Q: What are the starting sequences?

A: The target is a SnoaL-like domain-containing protein from Mesorhizobium, possibly a single domain of it: MGSLDIAKEGYEAFSRGDMAKFMALCDDDIEWIYYGSVPWAGSFRGQGEVMRFFGILAGAVEIRAFGPDEFIVSEDDVAVTGRTSAQIRSSGAPYENRWAHFMKMRNGKLARFIGYDTTPLTA

The binder is a nanobody, numbered sequentially along its chain: QVQLVETGGGLVQTGGSLRLSCKASGRTLLNNAMGWFRQAPGKERDFVAKISYSGDSITYADSVKGRFTISRDNASNMVYLLMNNLKPEDTAVYYCAAGNPLFIDLISEERYGYWGQGTQVTVSS

Q: Where is the site?

A: It spans helical target residues within 12–23 and 51–58, strand residues within 61–66 and at Q87, and loop residues G17, D18 and R89. All structures and outcomes here are computed, not measured.

Q: The first candidate changes the binder's CDR3: L to Q at position 102 and I to P at 104. What would you anticipate?

A: The start has no reliable pose, so neither old residue has known contacts. The prediction is a decline, still without a pose to explain it. The start remains the current lead.

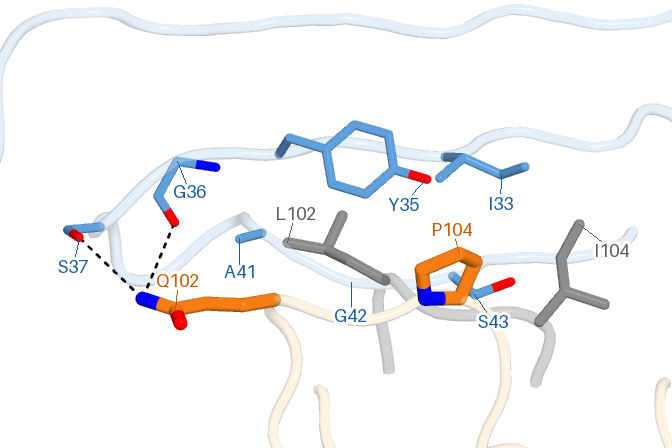
Overlay of L102Q and I104P with target I33, Y35 and S37; old side chains are gray, new ones orange and target residues blue. Throughout, dashed lines are the polar contacts of just the one model drawn; the text counts only contacts that most of the models share.

Q: What's the effect of L to F at position 30, in CDR1, again with no known contacts?

A: Positive, as predicted, and it becomes the current lead. A credible pose appears, with F30 against target G17, M19 and M51. The larger ring probably suits the nonpolar methionines.

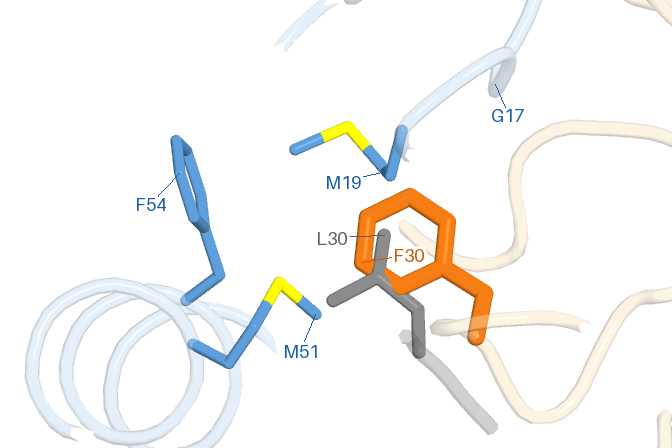
L30F with target G17, M19, M51 and F54.

Q: Better, worse or tie for E to Y at position 110, in CDR3?

A: E110 only grazes target S15 and R16. The prediction is far worse, with no dependable pose. Such faint contacts don't explain the drop.

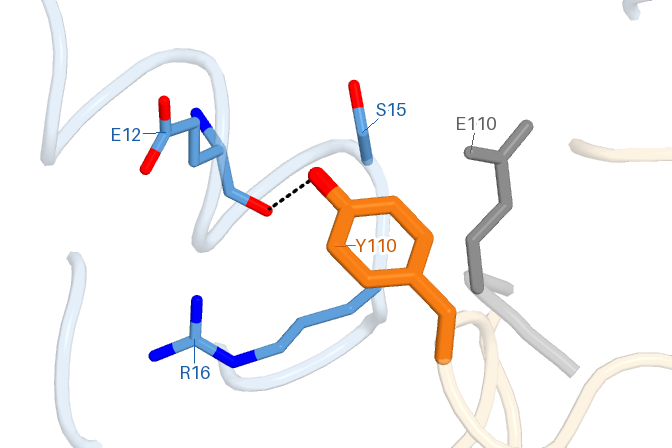
E110Y with target E12, S15 and R16.

Q: Does I to R at position 104 diminish binding?

A: I104 lies against target E62, I63, R64 and Q87, and forms a backbone hydrogen bond with I63. Yes, predicted binding falls sharply and the pose becomes uncertain. This lead may depend on isoleucine's compact packing against the strands.

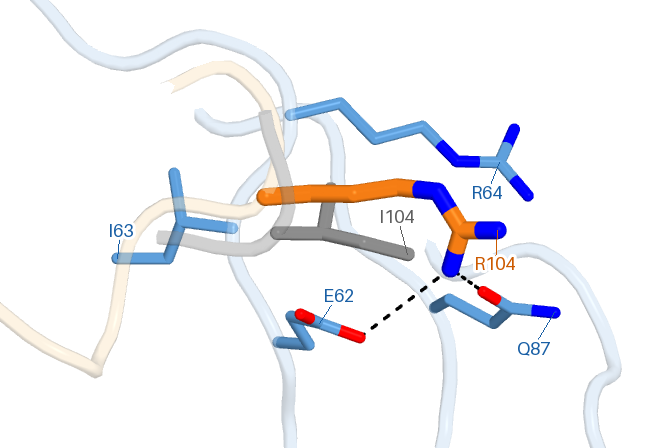
I104R with target E62, I63, R64 and Q87.

Q: Should I worry about pairing that substitution with L to F at position 102?

A: L102 contacts target F14, L57 and A58, and also bonds backbone to backbone with I63. Yes, binding is predicted to worsen, so neither is kept. Still, a pose holds: F102 reaches F14, M19, F54, A58 and I63, while R104 forms a salt bridge with E62 and a hydrogen bond to Q87. The drop is smaller than with R104 alone, suggesting that the ring compensates.

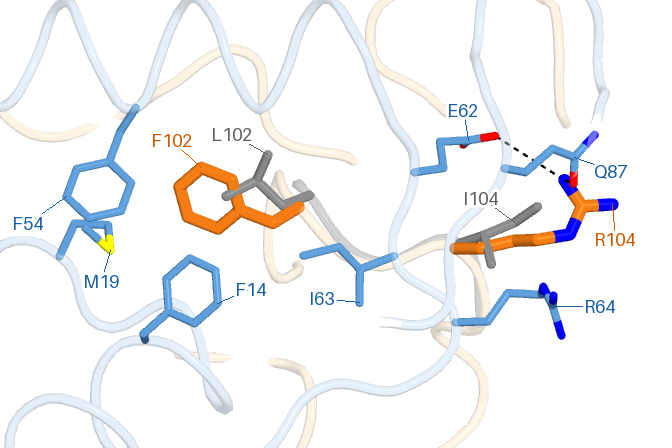
L102F and I104R with target F14, M19, F54, E62 and Q87.

Q: What would you expect from F to M at position 103, in CDR3?

A: F103 rests on target F14, S15, I63 and F66. A steep predicted decline, leaving no trustworthy pose. This lead may need the rigid ring against that largely nonpolar patch.

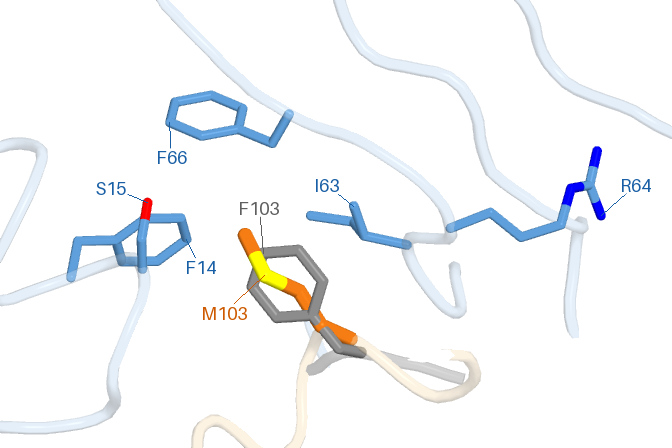
F103M with target F14, S15, I63 and F66.

Q: What's the effect of A to V at position 98, N to S at 100, L to V at 102 and F to K at 103?

A: In CDR3, A98 brushes target R16, while N100 touches G17 and hydrogen-bonds to the F14 backbone. L102 and F103 flank target F14. The prediction is strongly negative, with no settled pose. Shorter side chains at 100 and 102, or charge at 103, could each be responsible.

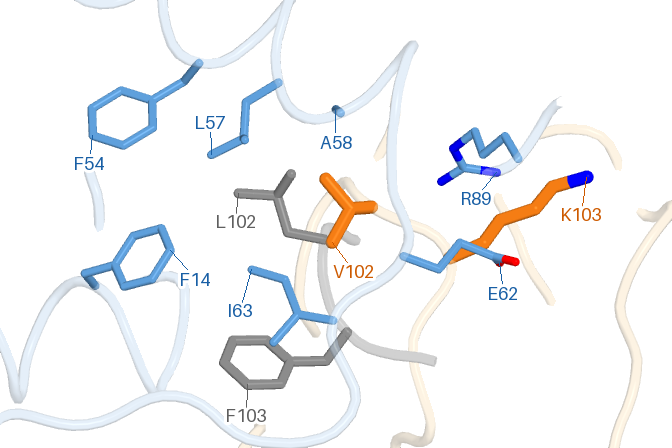
Overlay of L102V and F103K with target F14, L57, A58 and I63.

Q: How would you tag L to F at position 102 with G to A at 113?

A: L102 has its nonpolar contacts, and G113, in CDR3, shares a backbone hydrogen bond with target R16. Better, by prediction, and both carry forward. F102 contacts target F14, M19, F54 and A58, keeping the I63 bond, while A113 trades the R16 bond for packing on G17 and D18. Binder N100 gains a bond to the S15 backbone. Fuller coverage of the nonpolar helical surface plausibly helps, though A113 may contribute.

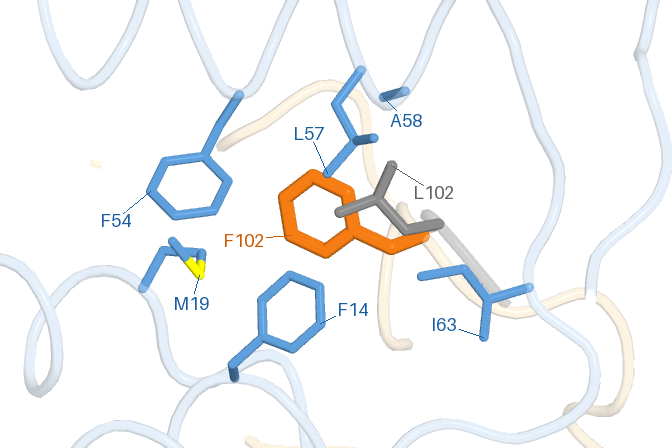
L102F with target F14, M19, F54 and A58.

Q: Is binding diminished by F to E at position 30, P to K at 101, F to Y at 103 and I to P at 104?

A: F30 now touches target F54, and P101 skims G17, A58 and R89. F103 and I104 sit along the strand containing I63. Yes, greatly, in the prediction, and no clear pose remains. Proline cannot donate a backbone hydrogen bond and glutamate suits nonpolar surroundings poorly, but no single cause is isolated.

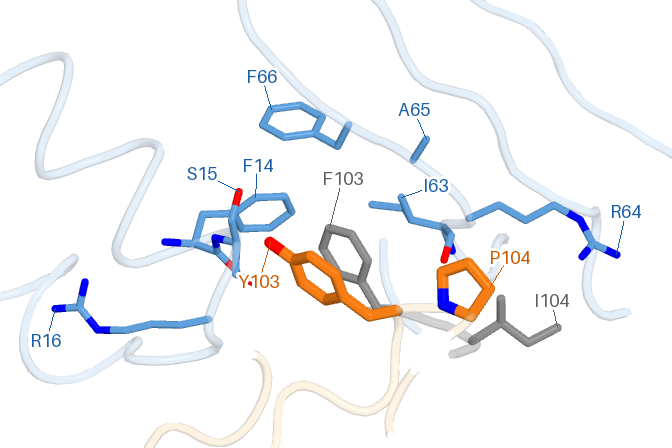
Overlay of F103Y and I104P with target S15, I63, R64 and F66.

Q: Is there reason to worry about F to W at position 30 with N to R at 100?

A: F30 meets target F54; N100 bonds to the F14 and S15 backbones and lies against R16 and G17. Yes, predicted binding is much worse, with no reliable pose. Both replacements are bulkier, and arginine may not reproduce asparagine's short-reach bonds.

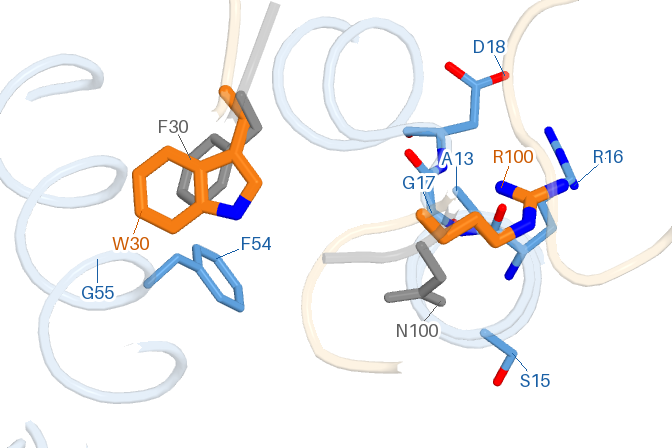
Overlay of F30W and N100R with target S15, R16, G17 and F54.

Q: What do you anticipate from T to A at position 28, N to Q at 100, F to H at 103 and R to Y at 111?

A: T28 in CDR1 touches target A20, and R111 in CDR3 bonds to the S15 backbone. N100 has its backbone bonds, and F103 contacts S15, I63 and F66. A large predicted decline, without a convincing pose. Disturbed bonding around S15 is one possible cause among several.

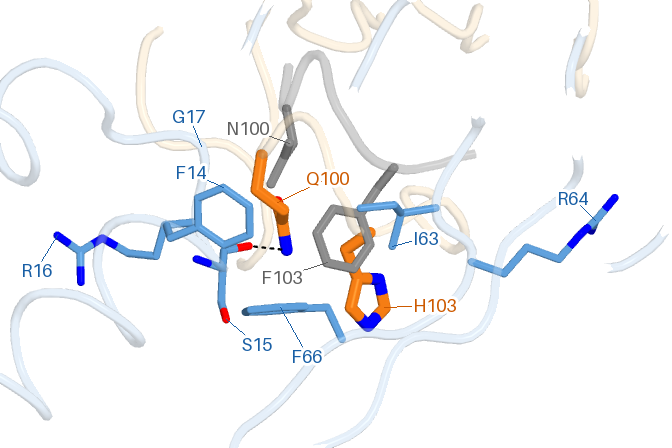
N100Q and F103H with target F14, S15, I63 and F66.

Q: What's the effect of L to Y at position 29 with E to Y at 110?

A: L29, in CDR1, has no stable contact, and E110 grazes target R16. The predicted effect is positive, giving a new current lead. Y29 covers target M19, A20, M23 and M51, while Y110 lies on S15 and R16. Since Y110 fared badly alone earlier, Y29's nonpolar packing may be the help, but the background has changed too.

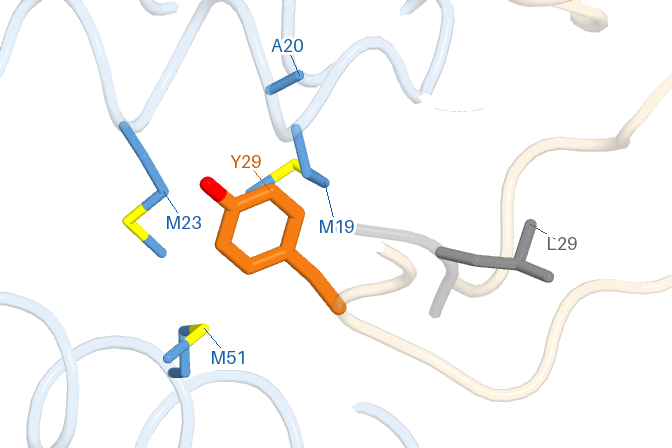
Overlay of L29Y with target M19, A20, M23 and M51.

Q: Better, worse or tie for F to V at position 30, Y to W at 53, I to R at 104 and I to T at 107?

A: F30 now contacts target M19, M51, F54 and G55, and I104 contacts E62, R64 and Q87. Y53 in CDR2 and I107 in CDR3 have no lasting contacts. The prediction is better, and all four stay. V30 touches only M19; W53 and T107 remain unengaged. R104 keeps the I63 backbone bond and forms a salt bridge with E62. That bridge also appeared in a losing candidate, so it cannot alone explain the gain.

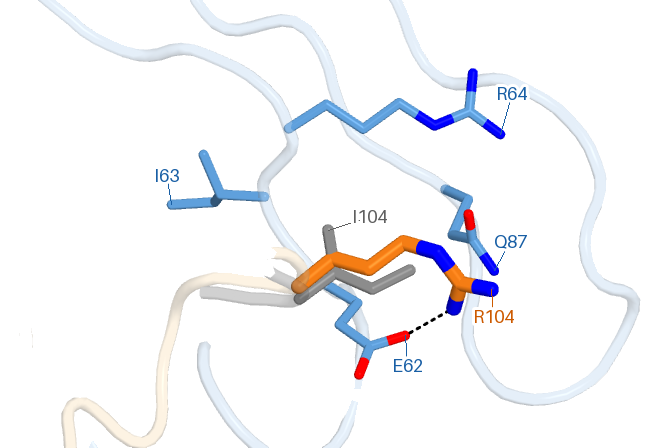
I104R with target E62, I63, R64 and Q87.

Q: Does N to P at position 32 with F to M at 103 diminish binding?

A: N32, in CDR1, brushes target G17; F103 contacts F14, S15, I63 and F66. No, predicted binding is enhanced, and both are kept. P32 makes no steady contact, and M103 retains F14 and I63. Binder V30 gains target F54, and R111 gains a hydrogen bond to S15. Proline may stiffen CDR1, but the contacts don't explain why methionine is now tolerated.

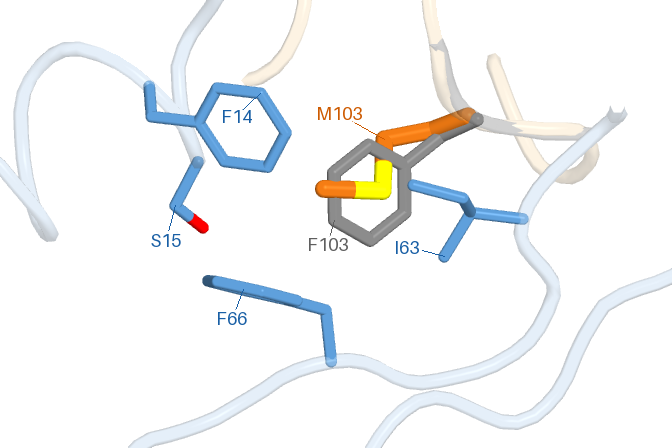
F103M with target F14, S15, I63 and F66.

Q: Should I worry about F to A at position 102 with Y to F at 110?

A: F102 covers target F14, M19, F54, L57 and A58. Y110 lies on E12, S15 and R16, and hydrogen-bonds to E12. Yes, binding is predicted to worsen severely, with no firm pose. Losing the ring at 102, the hydroxyl at 110, or both could account for it.

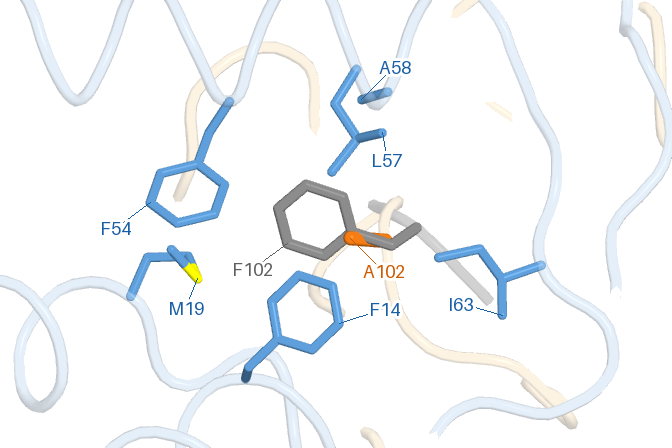
Overlay of F102A with target F14, M19, F54, L57 and A58.

Q: Which design is best overall?

A: The one that adds P32 and M103. It ranks far above the start, with a confidently predicted interface: QVQLVETGGGLVQTGGSLRLSCKASGRTYVNPAMGWFRQAPGKERDFVAKISWSGDSITYADSVKGRFTISRDNASNMVYLLMNNLKPEDTAVYYCAAGNPFMRDLTSEYRYAYWGQGTQVTVSS

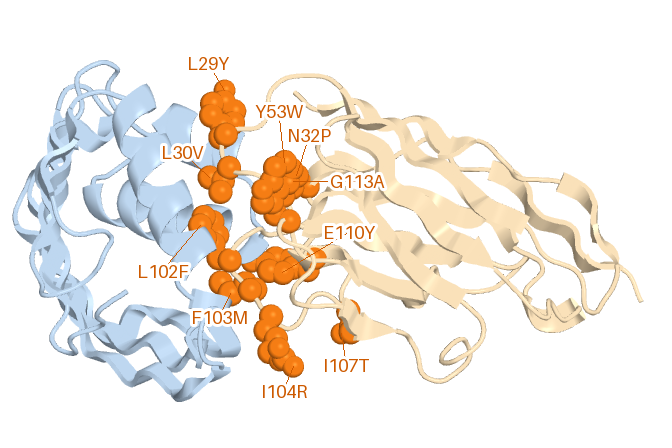
The final complex, with the target pale blue, the binder pale orange and side chains differing from the start as orange spheres.

Q: What does this target want from a binder?

A: The predictions favor nonpolar packing on its helices: binder F102 against target F14, M19 and F54, Y29 over M19, M23 and M51, and a hydrophobic residue at 30. Position 103 suits phenylalanine or, in the later background, methionine.

They also favor polar anchors around that packing. Binder 102 and 104 bond to the target's I63 backbone, N100 and R111 to the backbone around S15, and Y110 to E12. Binder K50 and R104 form salt bridges with target E62, and D56 with R89.

Candidates that shrink 102, replace N100, put proline at 104 or make 103 more polar all rank lower, though always with other substitutions present. M103, R104 and Y110 each lose alone early yet appear in later improvements, so their predicted value seems to depend on the rest of the binder.